Design review of a minibinder against a VOC domain-containing protein

The site on this VOC domain-containing protein posed a mixed chemical problem. Its strands and loops presented aromatic and aliphatic side chains alongside charged residues and exposed backbone groups. A helical binder had to cover the nonpolar surface while leaving the polar groups either paired or open to water.

The target sequence was: MKIVVTSILVDDQAKAHAFYHHVLGFEPRHDIPMGKYRWLTLTSPNDPNGVELLLEPDAHPAAKTYKAALKQDGIPATSFGVRDIQAEYERLCKAGVHFTQPPTAMGPVTVAVFDDTCGNLIQIAQRH

The starting minibinder, 63 residues long, was: GMADELKDLLRQMIDSGVFPPAYREEIEKILDSDDADEEELREALESMIEVLRSFADVDDDDQ

Backbone model:
């Protein structure tokens, strides 16, 4: 059994694609029309055959409620691993990304949290 | 051939529960439309099949 697709709920797929591809550096994998939406996935650039991140539309009412509750509570929707969190933090800040938590040591890991502009908080983490 | 047959196939595929809610709702709108022609239904079916193939890509590269 293998994880092949996971999702993040987004309010606008075109906006999300621009952010996740051009700002975060994920690579496009699938872009398949499905009504007014797209089956729109990305992979990590160093793992082109790895887990696909689906930019899932948040059109279902339960999705909007869940996203809003998590964001209001300051809970990240997901976490991405990074090799150099300080370098990523500085790069993303220069790109205009809003961090709600700067790089903060939490024992064996350092974490940071930013707003993806799509209705989510996202954690990034570096293991030491 | 018949648009009704294509609608039945599409209905069976979305009822399988494979697709997230937003995508299922969009395909259901097409199915519930009296104006959808055979080509629109066929294109929707081809898109759904392409997505399903992406789910099965565990140990094989997408060729």
């Amino acid at each position: 059994m293998k994880i092949v697709v996971t999702s993040i709920l987004v309010d606008d797929q075109a906006k999300a694609h621009a952010f996740y591809h051009h700002v975060l550096g994920f690579e496009p994998r699938h872009d398949i029309p499905m009504g007014k939406y797209r089956w729109l996935t990305l992979t990590s650039p160093n793992d082109p055959n790895g887990v696909e991140l689906l930019l899932e539309p948040d059109a279902h009412p339960a999705a909007k409620t869940y996203k809003a509750a998590l964001k209001q509570d300051g809970i990240p929707a997901t976490s991405f691993g990074v090799r150099d969190i300080q370098a990523e933090y500085e790069r993303l800040c220069k790109a205009g990304v809003h961090f709600t938590q700067p790089p903060t040591a939490m024992g064996p890991v350092t974490v940071a949290v930013f707003d993806d502009t799509c209705g989510n908080l996202i954690q990034i983490a570096q293991r030491h | 051939g018949m648009a009704d047959e294509l609608k039945d196939l599409l209905r069976q595929m979305i009822d399988s529960g494979v697709f997230p809610p937003a995508y299922r709702e969009e395909i259901e709108k097409i199915l519930d439309s009296d104006d959808a022609d055979e080509e629109e239904l066929r294109e929707a079916l081809e898109s759904m099949i392409e997505v399903l193939r992406s789910f099965a890509d565990v140990d094989d590269d997408d060729q």

All structures and binding effects described here came from computation, not from experiment.

In the starting model, the binder met the target mainly through its second and third helices and their adjoining loops. On helix 2, binder Tyr23 lay among target Met34, Tyr37, Arg38, Trp39, Leu54 and Pro57, and hydrogen-bonded to target Gln13 and the Arg38 backbone. Helix 3 ran across target Pro33, Ile32, His30, Trp39 and Val5. Each mutant was made from, and compared with, the best design up to that point, called the reference.

Phe19→Glu was predicted to weaken binding. In the loop before helix 2, the binder's phenylalanine had rested against target Met34, whereas glutamate found no lasting partner. An aromatic ring suits the nonpolar, polarizable side chain of methionine, and a carboxylate is costly to remove from water, which probably explains the loss. The starting design remained the reference.

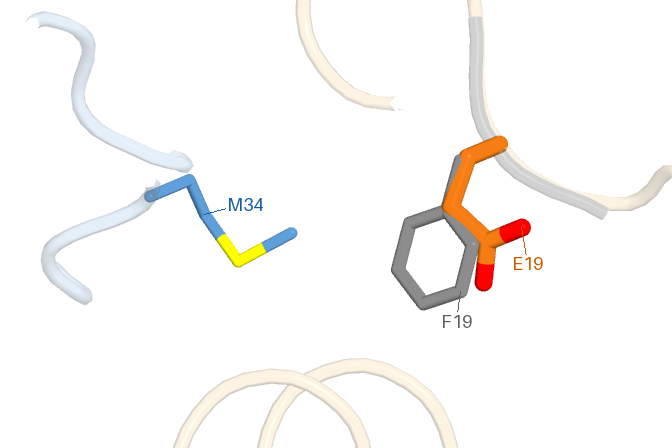
Phe19→Glu beside target Met34, with the old side chain in gray, the new one in orange and the target in blue. These views use one predicted model apiece and draw its polar contacts as dashes; the text goes by what most predictions agree on, which may be fewer bonds.

Ser47→Asn came out ahead in the prediction. Serine at this helix 3 position had hydrogen-bonded to the backbone of target Pro33. Asparagine preserved that bond and also reached target Ile32, suggesting that its slightly longer side chain could meet the polar need while covering more surface. Elsewhere, binder Met48 settled against target Met34 and binder Asp62 formed a salt bridge with target Lys2, either of which may have contributed. This mutant became the reference.

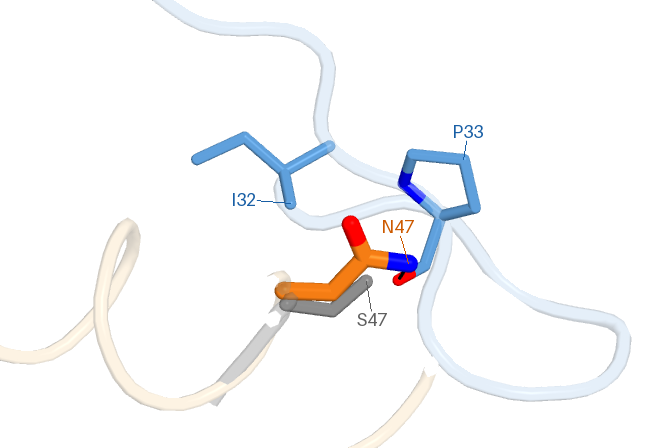
Ser47→Asn with target Ile32 and Pro33.

Asp62→Ile was expected to leave affinity about the same. Isoleucine in the binder's C-terminal tail still lay against target Lys2 but could not form the salt bridge. That ion pair was probably worth little, as is common for charges on a mobile, solvated tail. Asp62 was retained.

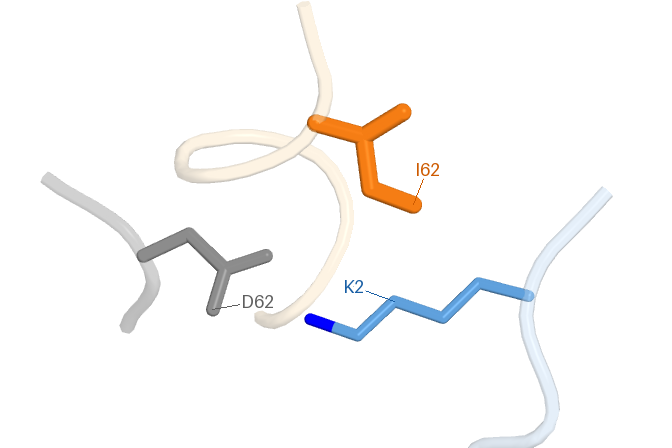
Asp62→Ile near target Lys2, with the old binder overlaid on the new pose.

Asp61→Thr made no appreciable difference to the prediction. Neither residue at this tail position held a steady contact with the target, so the lost charge had no evident partner there. The substitution was not kept.

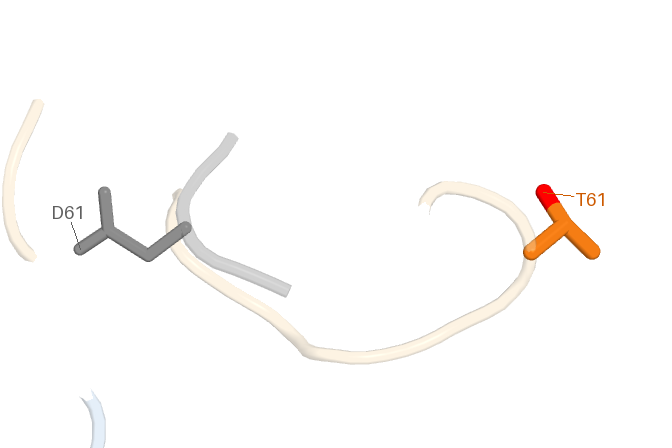
Asp61→Thr, with the old binder overlaid on the new pose and no target residue near enough to show.

Ala44→Leu was predicted to strengthen binding. The alanine on helix 3 had made no persistent contact, while leucine just grazed target Met34 and Gly35. A longer hydrocarbon side chain may have extended the nonpolar cover around the methionine, although so light a contact is only a partial explanation. Leu44 joined Asn47 in the reference.

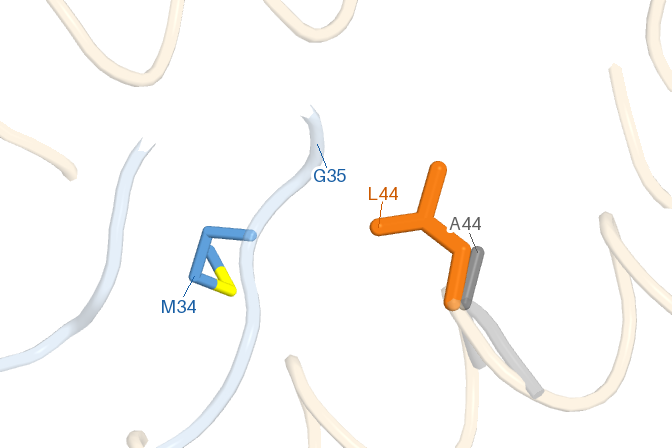
Ala44→Leu with target Met34 and Gly35.

The combination Leu6→Tyr + Glu50→Arg + Ser54→Ile + Phe55→Val was expected to enhance affinity. On helix 3, binder Ser54 had by then only brushed target His30 and Trp39, and isoleucine made fuller contact with His30. Arginine at binder position 50 lay against target Ile32 as glutamate had, despite the reversed charge. Binder Val55 kept the contact with target Trp39 but gave up the one with Val5, and position 6, on helix 1, stayed out of the interface. Binder Leu44 also came to rest properly against target Met34. Closer nonpolar packing along helix 3 was a plausible cause, but no single substitution could be credited. All four passed into the new reference.

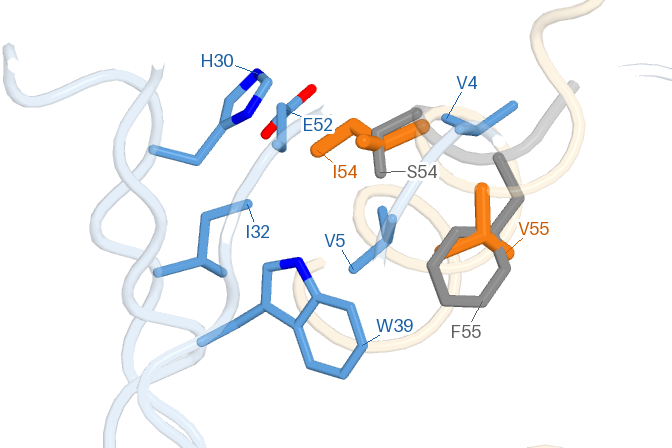
Phe55→Val and Ser54→Ile with target Val4, Val5, His30, Ile32, Trp39 and Glu52.

Lys7→Arg was predicted to be harmless, though no help. It exchanged one positive side chain for another on helix 1, where neither engaged the target, and the reference stood.

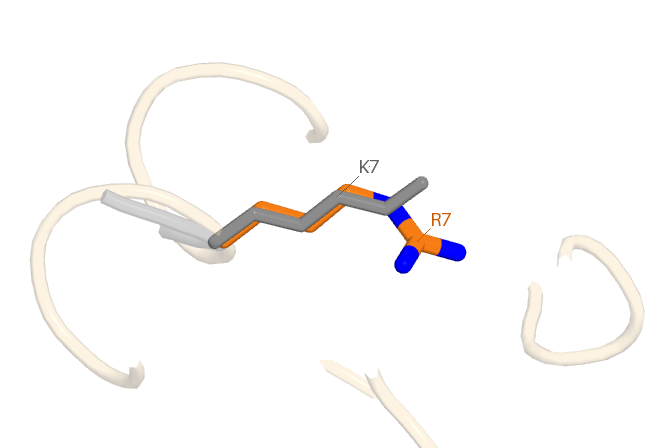
Lys7→Arg, with no target residue close enough to appear.

Gln12→Glu + Tyr23→Phe + Asn47→Glu + Val58→Leu came out behind in the prediction. Binder Phe23 had the same neighbors around its ring as tyrosine but, lacking the hydroxyl, lost the hydrogen bonds to target Gln13 and the Arg38 backbone. Binder Glu47 touched target Ile32 and Pro33 without bonding to the proline backbone, whose carbonyl needs a donor that a carboxylate cannot supply. In the tail, Leu58 lost valine's contact with target Lys2, while binder position 12 had no contact before or after. Target Met34 gained binder Val51 as a neighbor and lost Leu44. The missing hydrogen bonds were the likeliest cause, though their effects could not be separated from the rest. None of these substitutions was kept.

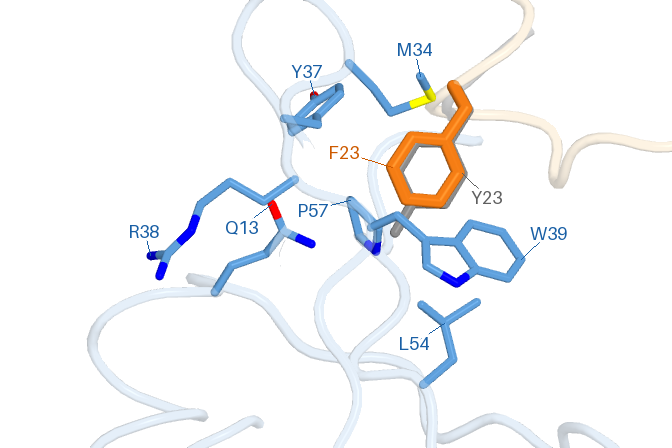
Tyr23→Phe among target Gln13, Met34, Tyr37, Arg38, Trp39, Leu54 and Pro57.

With Met13→Leu, predicted binding was essentially unchanged. Both side chains are hydrophobic and of similar size, and neither made lasting contact with the target from this helix 1 position. Methionine stayed.

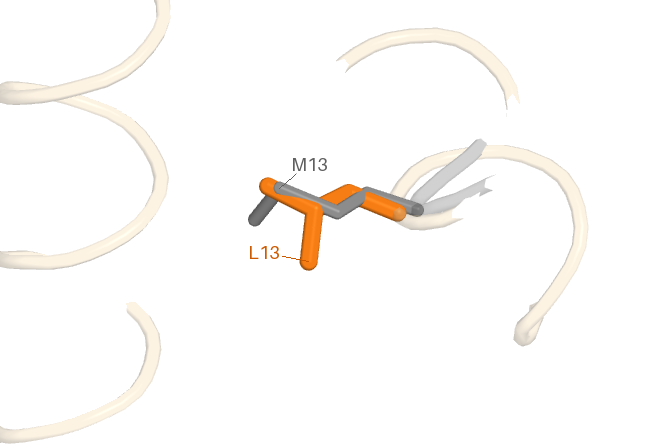
Met13→Leu, with no target residue within drawing distance.

Ile30→Lys was expected to reduce affinity. The binder's isoleucine, on helix 2, had only skimmed target Gly35, and lysine made no steady contact at all. So small a change at the interface hardly explained the result. Isoleucine may have supported the binder's own hydrophobic packing in a way that a charged residue could not. The reference kept Ile30.

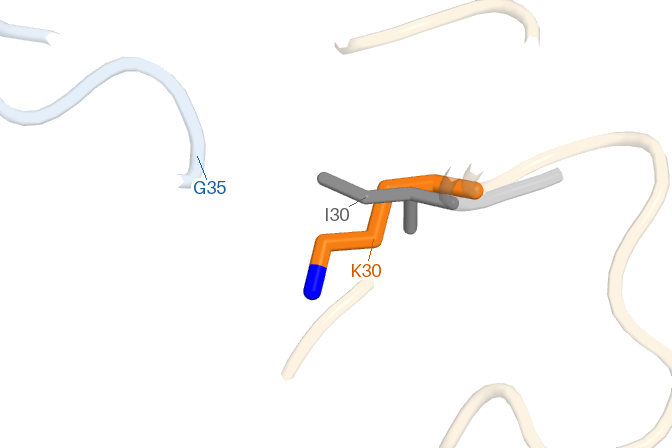
Ile30→Lys near target Gly35.

Tyr23→Phe + Leu44→Tyr + Asn47→Ser + Ile54→Asn was predicted to weaken binding greatly. Binder Phe23 again lacked the hydrogen bonds to target Gln13 and the Arg38 backbone. Binder Tyr44 lay against target Gly35 instead of Met34, and Ser47 kept the bond to the target's Pro33 backbone but no longer reached Ile32. Binder Asn54 stayed against target His30 and added hydrogen bonds to target Trp39 and Glu52. These did not rescue the mutant, perhaps because a new hydrogen bond largely replaces one already made with water. The loss could have been spread over several positions, and the whole set was discarded.

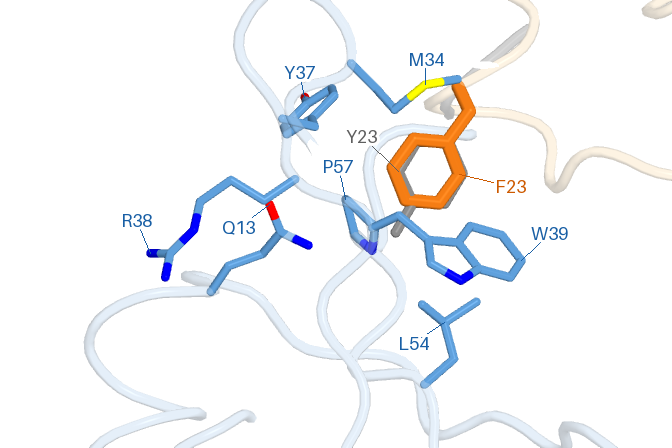
Tyr23→Phe in this mutant, with target Gln13, Met34, Tyr37, Arg38, Trp39, Leu54 and Pro57.

Ala22→Tyr fell far behind in the prediction. The alanine on helix 2 had fitted against target Tyr37 and Pro57. Tyrosine touched these as well as target Glu56 and Ala59, but the adjacent binder Tyr23 lost its contact with target Leu54. The large ring probably did not fit a space suited to a methyl group and disturbed the seating of its neighbor, a cost that the added contacts could not repay. Ala22 was retained.

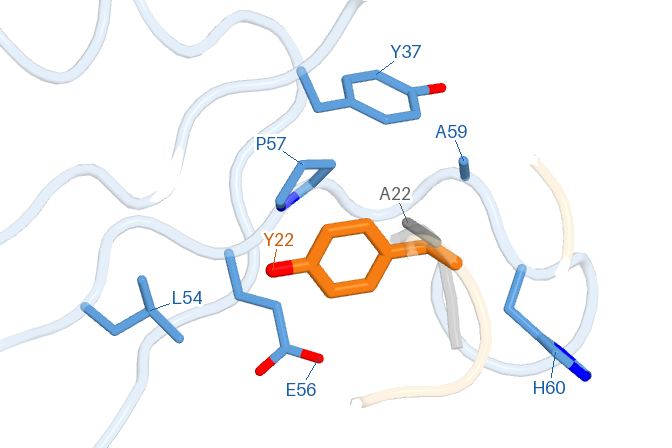
Ala22→Tyr with target Tyr37, Leu54, Glu56, Pro57, Ala59 and His60.

Glu25→His + Asn47→Leu + Arg50→Phe + Val55→Leu was predicted to be very harmful. Binder Leu47 contacted target Ile32 and Pro33 but could not hydrogen-bond to the backbone, and binder Leu44 lost its hold on target Met34. The other changes looked mild. Binder His25 brushed target His60 as glutamate had, Phe50 took arginine's place against target Ile32, and Leu55 reached target Val5 as well as Trp39. Covering the Pro33 carbonyl without offering it a donor was a plausible penalty, although this mutant did not isolate it. The reference was unchanged.

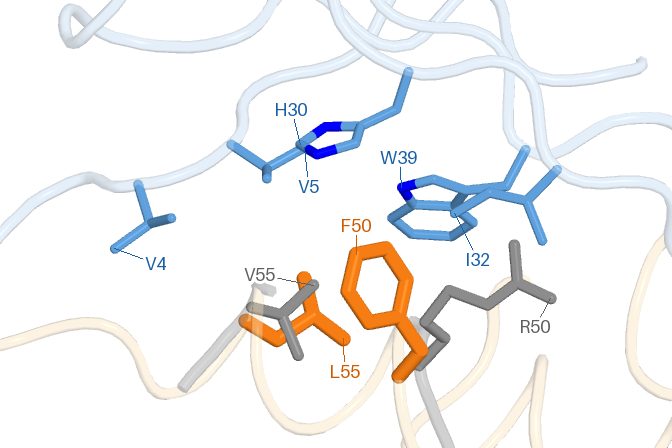
Val55→Leu and Arg50→Phe with target Val4, Val5, His30, Ile32 and Trp39.

Val58→Leu on its own came out level with the reference in the prediction and was not adopted. The tail residue lost its contact with target Lys2 at no apparent cost. This suggested that the same substitution had contributed little to the earlier setback, when it accompanied changes at binder positions 12, 23 and 47.

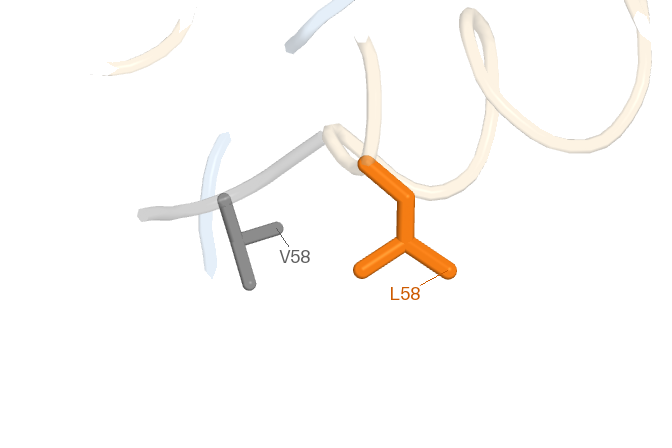
Val58→Leu, with the old binder overlaid on the new pose and no target residue close enough to draw.

Leu10→Ile + Leu52→Val + Asp57→Gly + Val58→Leu had little effect on expected affinity. The conservative changes at binder position 10, on helix 1, and position 52, on helix 3, involved no steady target contact. In the tail, Gly57 gave up aspartate's faint contact with target Lys2 and Val4, and Leu58 again left target Lys2. The tail's contacts once more appeared dispensable, and none of the four substitutions was carried forward.

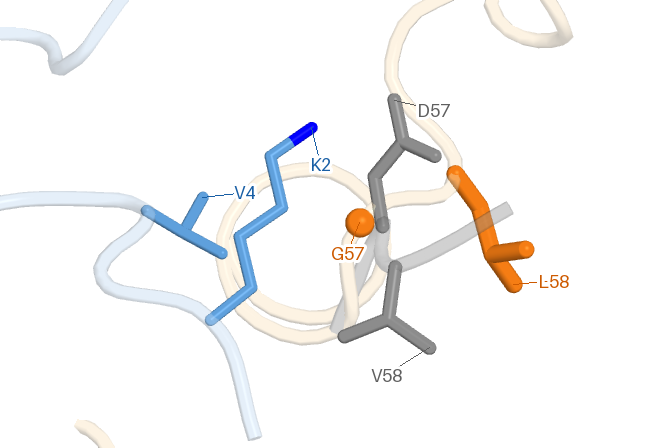
Asp57→Gly and Val58→Leu with target Lys2 and Val4.

Gly1→Ser was predicted to be neutral. The binder's N-terminal residue had no lasting contact with the target in either form, and glycine was kept.

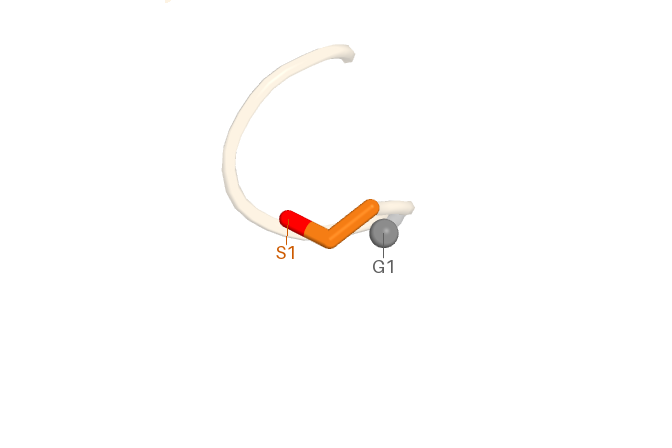
Gly1→Ser, with no target residue near enough to be shown.

The best design overall was therefore the reference carrying Leu6→Tyr + Ala44→Leu + Ser47→Asn + Glu50→Arg + Ser54→Ile + Phe55→Val. It came out far ahead of the starting design in the prediction, and its interface was modelled with confidence.

Its sequence was: GMADEYKDLLRQMIDSGVFPPAYREEIEKILDSDDADEEELRELLENMIRVLRIVADVDDDDQ

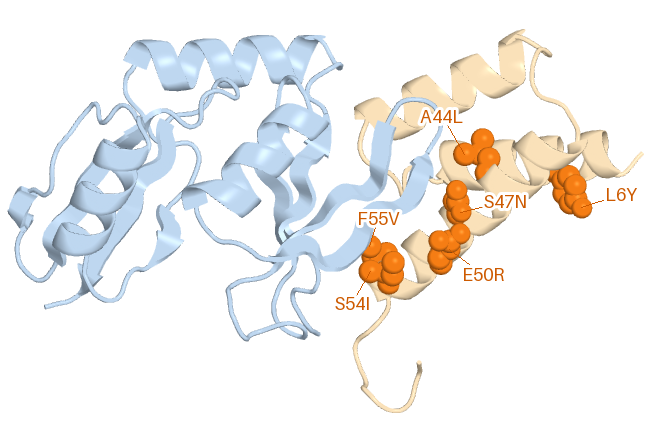
The whole final complex, with the target in pale blue, the binder in pale orange and the side chains that differ from the start as orange spheres.

Taken together, the predictions favored a binder that covered target Ile32, Met34 and Trp39 with nonpolar groups while hydrogen-bonding to the nearby backbone. On helix 2, that meant tyrosine at position 23, able to bond to target Gln13 and the Arg38 backbone, with a small residue at 22. Binder Pro20, Pro21, Glu26, Met48 and Val51 also formed part of the modelled interface but were never varied. Around target Met34, the favored residues were hydrophobic, with phenylalanine at binder position 19 and leucine at 44. At binder position 47, asparagine did best, apparently because it both donated to the target's Pro33 backbone and reached Ile32. Binder Arg50, Ile54 and Val55, against target Ile32, His30 and Trp39 respectively, were favored only as a group that also included Tyr6.

The predictions disfavored glutamate at binder position 19, lysine at 30 and a bulky ring at 22. Every mutant that removed the hydroxyl at 23 or the donor at 47 also fell behind, though always with other substitutions present. Changes confined to the binder's N-terminus, helix 1 or tail made little predicted difference, and additional contacts were no assurance of better predicted binding when existing ones were lost along the way.